# Shaping a minibinder for a DUF4426 protein

The target is a DUF4426 domain-containing protein from Idiomarinaceae. The site spans a helix and nearby loops, where a hydrophobic patch is bordered by polar, often acidic, side chains.

Target sequence: MKYLPFILVLFLSACQSTPAQQTSSETEPTSQTFAEYIRDSKPPAGPRHIVNEGVIDPIEAVVTAAQSAPNSFVGTFGMEVRNTGQLPGILFLNSELNYREQFNLTVAMDESVARYLTRTYGRNWFNDVIGKQIEVRGEAERVVIWFNCDGQRTSSYYYQTQIRVTHPDQFKIVPSNAP

Starting 76-residue minibinder: DPEEELIQLFLSMVAQIKDNKEKMKKLYELLFKRNKEFRRALKRHLSREEIEELKRLFESFDFGGGDDFDFDFDDD

A model of the two together, with the target as the first chain:
Amino acid sequence: MKYLPFILVLFLSACQSTPAQQTSSETEPTSQTFAEYIRDSKPPAGPRHIVNEGVIDPIEAVVTAAQSAPNSFVGTFGMEVRNTGQLPGILFLNSELNYREQFNLTVAMDESVARYLTRTYGRNWFNDVIGKQIEVRGEAERVVIWFNCDGQRTSSYYYQTQIRVTHPDQFKIVPSNAP
Amino acid sequence: DPEEELIQLFLSMVAQIKDNKEKMKKLYELLFKRNKEFRRALKRHLSREEIEELKRLFESFDFGGGDDFDFDFDDD
Repeated sequence: MKYLPFILVLFLSACQSTPAQQTSSETEPTSQTFAEYIRDSKPPAGPRHIVNEGVIDPIEAVVTAAQSAPNSFVGTFGMEVRNTGQLPGILFLNSELNYREQFNLTVAMDESVARYLTRTYGRNWFNDVIGKQIEVRGEAERVVIWFNCDGQRTSSYYYQTQIRVTHPDQFKIVPSNAP
Repeated sequence: DPEEELIQLFLSMVAQIKDNKEKMKKLYELLFKRNKEFRRALKRHLSREEIEELKRLFESFDFGGGDDFDFDFDDD
């Protein structure tokens, strides 16, 4: 179960060094879908409050995660959401239009959390979040994304930095027009 | 080699953000906080020519401390 499909892998049989898309092709539930794996993971029971001490921007998050790899590091992260994506069971918020850029930070949010957040931010919040500032408390992790060829992992890969959101208390849209 | 991977990340970020002064300043300041350890790593992995290219790039932005990157890379 080390092959987490968080946000990244659209399996293409082309055996390319770069995946064509960061969307999951694993709608197949037979071998424990990646969405089921993510959903079964128990989130940490730690504090749910957003800590305002030192908000980490995407570049610092990427560098610090690389220095901490293979371990994650805990912090409060701030970014403008410039793009979004989704896979079955998980939604993504990206700090860059092109999520393959080295300085992109990705928030990977459980779909159940995103659904809960409609109570706070409205039913269209996920579409409306582009251009807004968010803060996320959690663990940033450098993820090695292997390219698969016909279900077999290759030696080709690239890095992405992700923060997993499994509780609504981890996530906040910063009011932009608060007087 | 974890050190080489960090150097490759840094170079890749520089190449992607070289036209963005604010991001370049942020990256420069991050490395300055860890400059003794990271500067030594850069010297181990980059040629003299590559180090000069980085120096010229940071100087082009004139961050007020643009020559800090030119310190002796072996110093603590």

The binder's first helix runs from target Arg142 and Gln67 to Gln102 and Phe103. Its second covers target Ile59 and pairs lysines with target Asp57, Glu60 and Glu96.

All structures and binding outcomes here are computed, not measured. Each mutant is made from the incumbent, the best design so far, and compared with it. Changes are always in the binder.

## p.Leu9Glu/p.Gln16Met/p.Ile17Trp

In helix 1, Leu9 touches target Val62 and Gln102, and Ile17 meets target Phe103. Gln16 lies along the target's Glu101–Phe103 loop, hydrogen-bonding to its backbone. Predicted binding is weaker, and the mutant cannot be placed reliably. A charge beside valine, a lost hydrogen bond or added bulk could each be responsible.

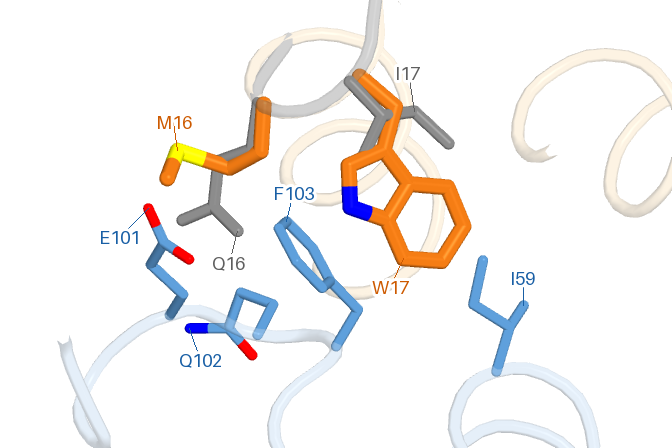
Changes p.Gln16Met/p.Ile17Trp, overlaid on the earlier pose near target Ile59 and Glu101–Phe103, with old side chains gray, new ones orange and target residues blue. Each close-up shows one of several predicted models, with close polar atoms joined by dashes; the description keeps to bonds found in a majority of the models.

## p.Met13Phe

Met13, in helix 1, rests against target Ile59, Val63 and Phe103. The calculation disfavors phenylalanine and finds no dependable binding geometry. A rigid ring may fit this patch less well than a flexible chain.

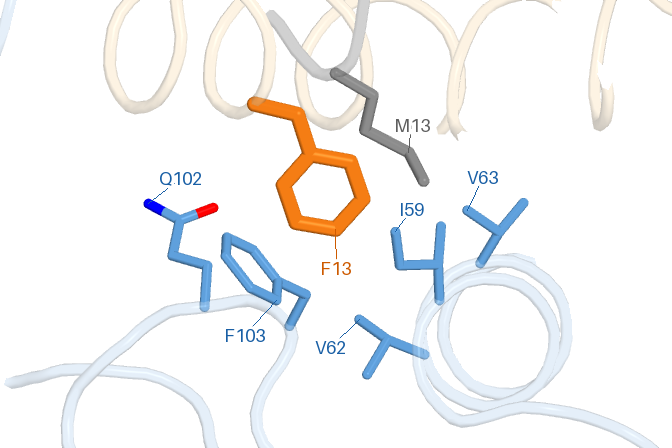
Change p.Met13Phe with target Ile59, Val62, Val63, Gln102 and Phe103.

## p.Lys23Phe/p.Arg34Ser

In helix 2, Lys23 touches target Ile59 and Phe103 and forms a salt bridge with Glu96, while binder Arg34 has no lasting contact. Predicted binding is about the same. The binder shifts, and Phe23 adds target Pro47 and Arg48 to its contacts, while helix 1 reaches target Phe34 and Ile38. These gains may offset the lost bridge.

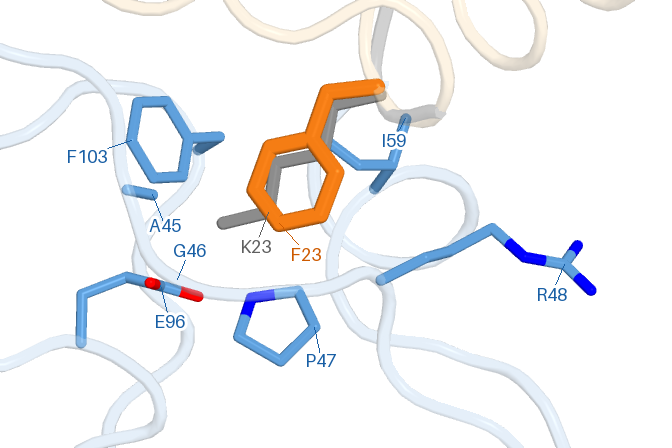
Change p.Lys23Phe in the new pose, near target Pro47, Arg48, Ile59, Glu96 and Phe103.

## p.Leu30Trp

Leu30, in helix 2, covers target Ile59 and Glu60. The calculation has no clear preference. In a shifted pose, Trp30 meets target Glu60 and Val63, and binder Arg34 replaces Lys26 in bridging to Glu60, apparently an even trade.

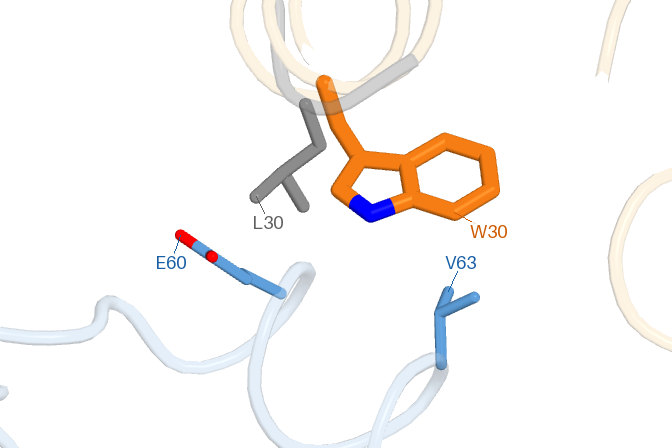
Change p.Leu30Trp in the new pose, beside target Glu60 and Val63.

## p.Arg40Lys/p.Phe69Asp/p.Asp75Ser

Arg40 sits in helix 3, and Phe69 and Asp75 in the tail; none consistently reaches the target. Predicted binding is essentially unchanged, probably because the replacements also stay out of the interface.

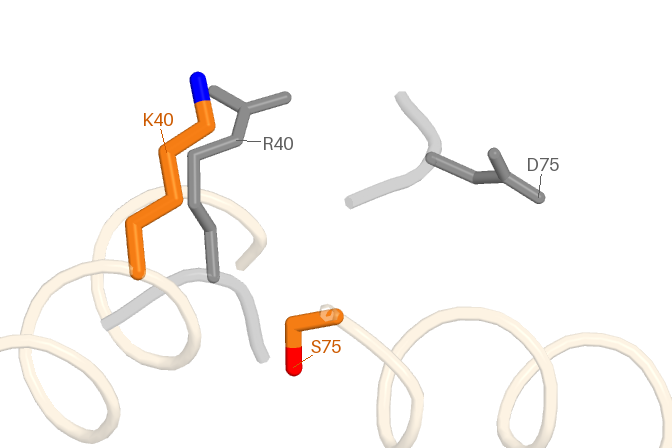
Changes p.Arg40Lys/p.Asp75Ser, with no target residue near enough to draw.

## p.Glu5Asp

Glu5, early in helix 1, forms a salt bridge with target Arg142. Predicted binding holds about level. The shorter Asp5 only grazes target Arg142 and Tyr159, suggesting that the bridge contributes little in this design.

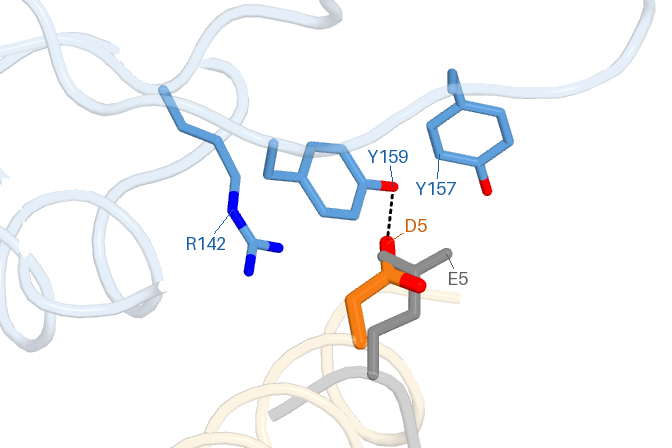
Change p.Glu5Asp with target Arg142, Tyr157 and Tyr159.

## p.Leu30Phe/p.Arg34Lys

Leu30 lies against target Ile59 and Glu60, while Arg34 lacks a regular partner. The mutant is neither favored nor disfavored, so the starting design remains the incumbent. Phe30 touches target Glu60 and Val63, and Lys34 bridges to Glu60. However, the binder shifts and loses other contacts, which may cancel the gain.

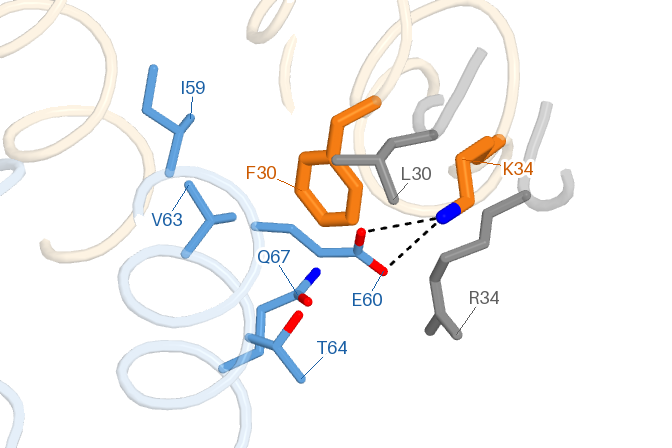
Changes p.Leu30Phe/p.Arg34Lys with target Ile59, Glu60, Val63, Thr64 and Gln67.

## p.Leu9Phe/p.Lys26Arg

Leu9 contacts target Val62 and Gln102. Lys26, in helix 2, touches target Ile59 and forms salt bridges with Asp57 and Glu60. Predicted binding is stronger, and both changes enter the incumbent.

Phe9 keeps leucine's partners and adds target Ala66, while Arg26 repeats lysine's contacts. Binder Leu6 also reaches Ala66, and binder Ser12 gains a hydrogen bond to target Gln102. Fuller coverage of the target helix by the ring is a plausible reason, though neither change is tested alone.

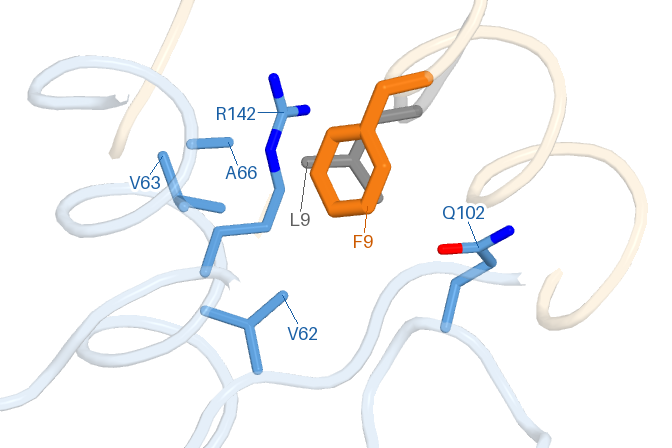
Change p.Leu9Phe with target Val62, Val63, Ala66, Gln102 and Arg142.

## p.Met13Leu/p.Arg26Leu/p.Leu31Phe

Met13 now touches target Val62, Arg26 pairs with target Asp57 and Glu60, and Leu31 in helix 2 meets target Val63. Predicted binding is far weaker, and no trustworthy pose emerges. Leucine cannot replace arginine's salt bridges, a likely cost, but the altered shapes at 13 and 31 may also matter.

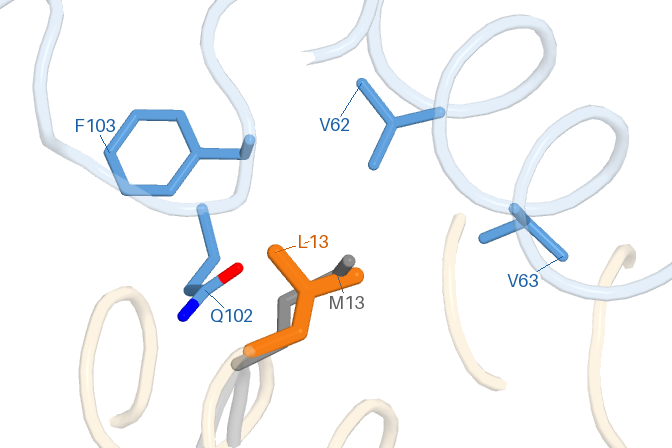
Change p.Met13Leu, overlaid on the earlier pose near target Val62, Val63, Gln102 and Phe103.

## p.Ser12Ala/p.Gln16Met/p.Asn35Ser

Ser12 and Gln16 both hydrogen-bond to target Gln102, while Asn35, in a binder loop, brushes target Gln67. This mutant is disfavored by the calculation, and its placement is uncertain. Removing the polar groups that hold Gln102 may be the cause.

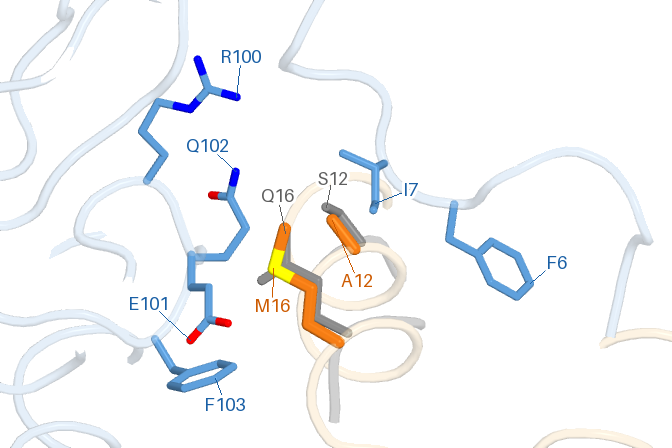
Changes p.Ser12Ala/p.Gln16Met with target Phe6, Ile7 and Arg100–Phe103.

## p.Pro2Lys/p.Gln16Glu/p.Leu31Gln

Pro2, at the start of helix 1, has no persistent contact. Gln16 lies along target Glu101–Phe103, and Leu31 touches target Val63. The calculation favors this mutant, which becomes the incumbent.

Lys2 hydrogen-bonds to the backbone of target Ala66 and Ala69. Gln31 retains target Val63 and hydrogen-bonds to Gln67. Glu16 keeps its backbone bond and gains another hydrogen bond to target Gln102, despite the like charge of target Glu101 nearby. Together, the new bonds may outweigh that repulsion.

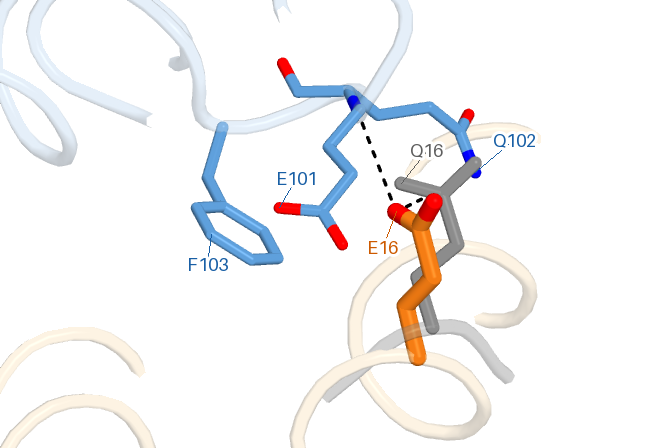
Change p.Gln16Glu with target Glu101, Gln102 and Phe103.

## p.Lys23Trp

Lys23 lies across target Ile59 and Phe103 and pairs with Glu96, close to the target's positive Arg82. With tryptophan, predicted binding is much weaker. The ring adds contacts with target Gly46 and Pro47, but the bridge disappears, the binder shifts, and Arg26 loses its close packing with target Asp57. Unlike phenylalanine earlier, this larger ring seems not to compensate for the missing charge.

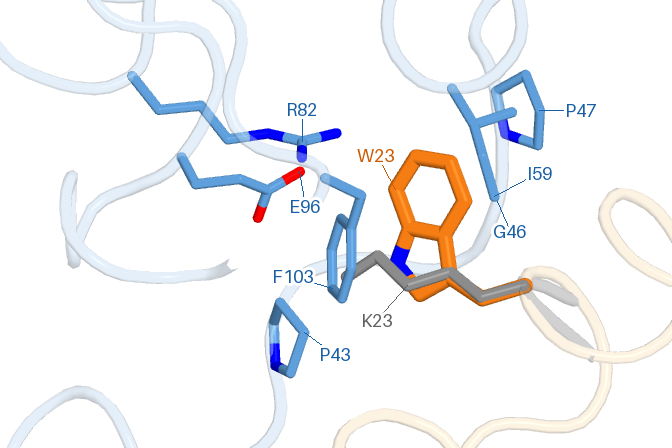
Change p.Lys23Trp in the new pose, near target Gly46, Pro47, Ile59, Arg82, Glu96 and Phe103.

## p.Ile17Ala

Ile17 leans against target Phe103. Predicted binding is stronger with alanine, and the change is carried forward. Ala17 still touches the ring, and the binder resettles: Met13 reaches target Gln102 and Phe103, Glu5 hydrogen-bonds to target Tyr159, and Lys23 is no longer close to target Arg82. The smaller side chain probably lets helix 1 sit better.

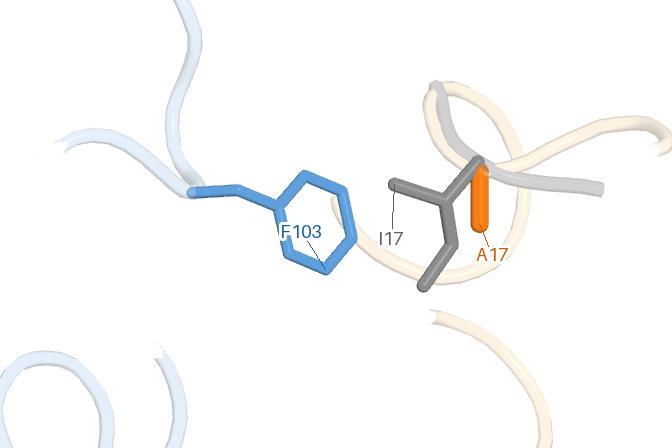
Change p.Ile17Ala in the new pose, beside target Phe103.

## p.Lys2Met/p.Gln31Gly

Lys2 bonds to the target backbone at Ala66 and Ala69, and Gln31 engages target Val63 and Gln67. The calculation strongly disfavors this pair. Neither replacement maintains a contact, and in the shifted pose Glu5 loses target Arg142 and Tyr159. The old residues probably anchor this end of the interface, and glycine may also loosen helix 2.

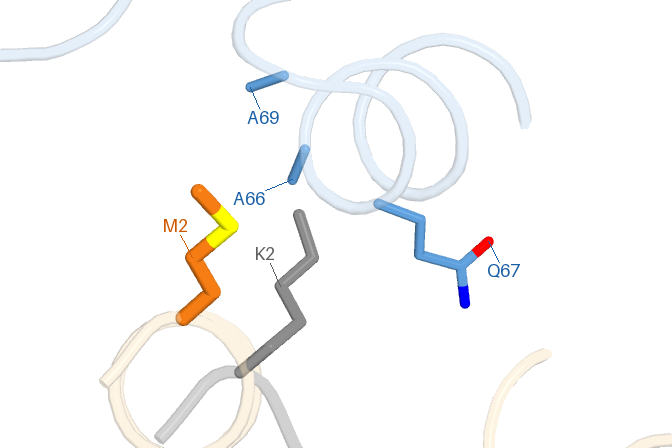
Change p.Lys2Met with target Ala66, Gln67 and Ala69.

## p.Leu6Pro/p.Ser12Asp/p.Ala17Leu

Along helix 1, Leu6 covers target Ala66 and Gln67, Ser12 hydrogen-bonds to target Gln102, and Ala17 meets target Phe103. Predicted binding is far weaker. Pro6 loses contact, Asp12 only skims Gln102, and Leu17 still touches Phe103. The binder shifts and Lys2 lets go. Proline may distort the helix, although charge at 12 and bulk at 17 could contribute.

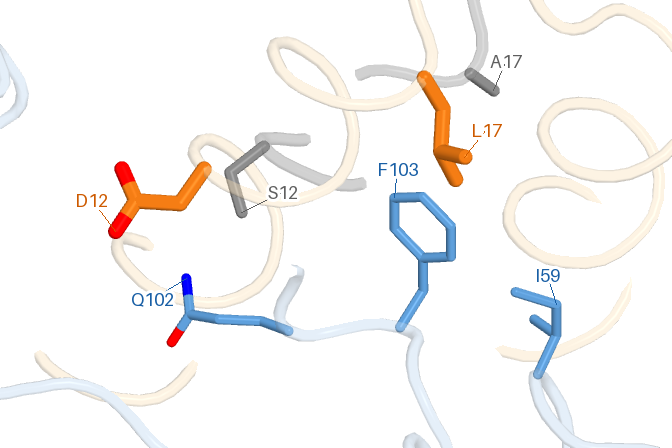
Changes p.Ser12Asp/p.Ala17Leu with target Ile59, Gln102 and Phe103.

## p.Lys23Met

Lys23 now bridges to target Glu96 and Glu101 while touching Ile59 and Phe103. Methionine is disfavored by the calculation. It retains only Phe103, and binder Ser12 loses a backbone hydrogen bond with target Gln102. A similarly shaped but neutral chain apparently offers nothing to replace the salt bridges.

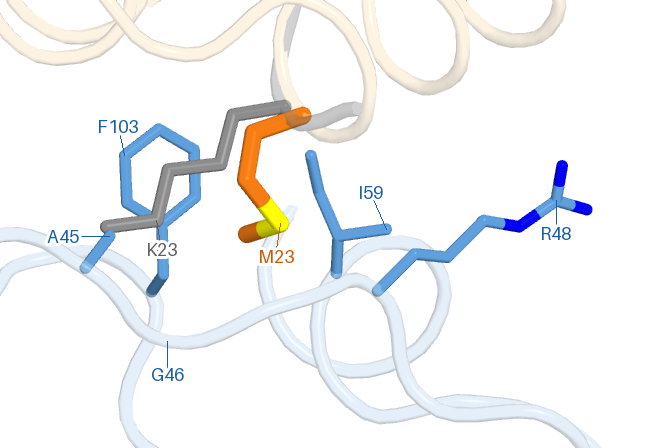
Change p.Lys23Met in the new pose, near target Ala45, Gly46, Arg48, Ile59 and Phe103.

## p.Leu6Thr

Leu6 rests on target Ala66 and Gln67. Predicted binding is weaker with threonine, which scarcely reaches Gln67. The pose shifts, costing hydrogen bonds from binder Glu5 and Ser12 to target Tyr159 and Gln102. Leucine's reach and greater helix propensity may both help here.

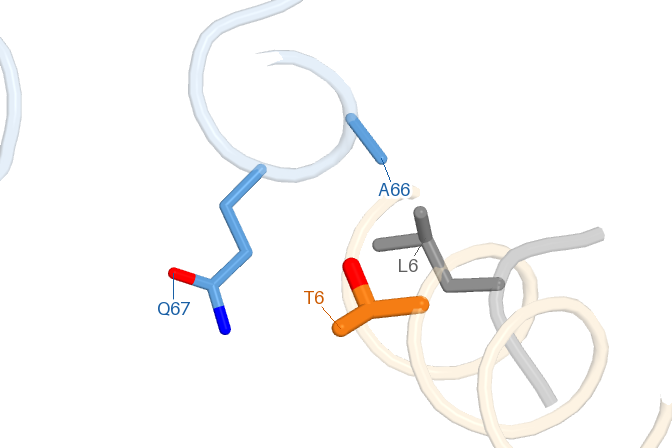
Change p.Leu6Thr with target Ala66 and Gln67.

## The final design: p.Pro2Lys/p.Leu9Phe/p.Gln16Glu/p.Ile17Ala/p.Lys26Arg/p.Leu31Gln

The best design overall is the incumbent established by p.Ile17Ala. Its predicted binding is far stronger than that of the starting design, and its interface is modelled with confidence.

Final sequence: DKEEELIQFFLSMVAEAKDNKEKMKRLYELQFKRNKEFRRALKRHLSREEIEELKRLFESFDFGGGDDFDFDFDDD

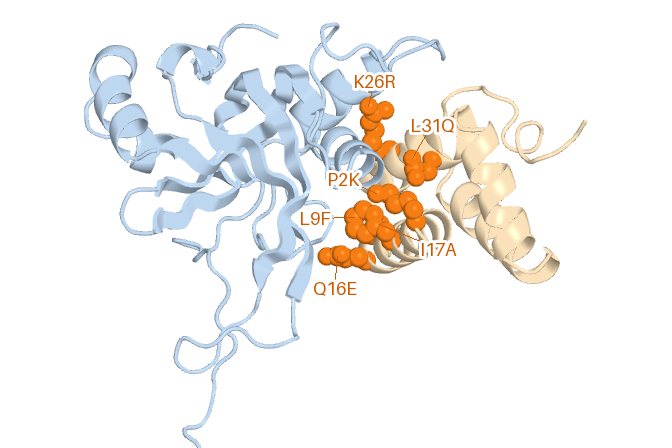
The final complex, with the target pale blue, the binder pale orange and side chains that differ from the start as orange spheres.

## What this target wants from a binder

Against the target helix, the predictions favor sizeable hydrophobic side chains flanked by hydrogen-bonding ones. Binder Leu6 and Phe9 cover target Val62, Ala66 and Gln67, while binder Lys2 and Gln31 bond around the end of that helix. The residues at 2, 9 and 31 arrive alongside other changes, so their individual worth is uncertain.

At the target's Gln102–Phe103 loop, the calculation prefers hydrogen-bonding side chains at binder positions 12 and 16, flexible methionine over phenylalanine at 13, and small alanine at 17. Long, positive side chains at 23 and 26 appear to suit target Ile59 and the surrounding acids, supplying both nonpolar contact and salt bridges. Position 30 tolerates aromatic rings without a predicted gain.

The predictions argue against tryptophan or methionine at 23, phenylalanine at 13 and threonine at 6. With less certainty, because the changes come in groups, they also discourage proline within helix 1, an acid at 9 or 12, a neutral residue at 26, and removing the hydrogen-bonding groups at 2, 12, 16 and 31.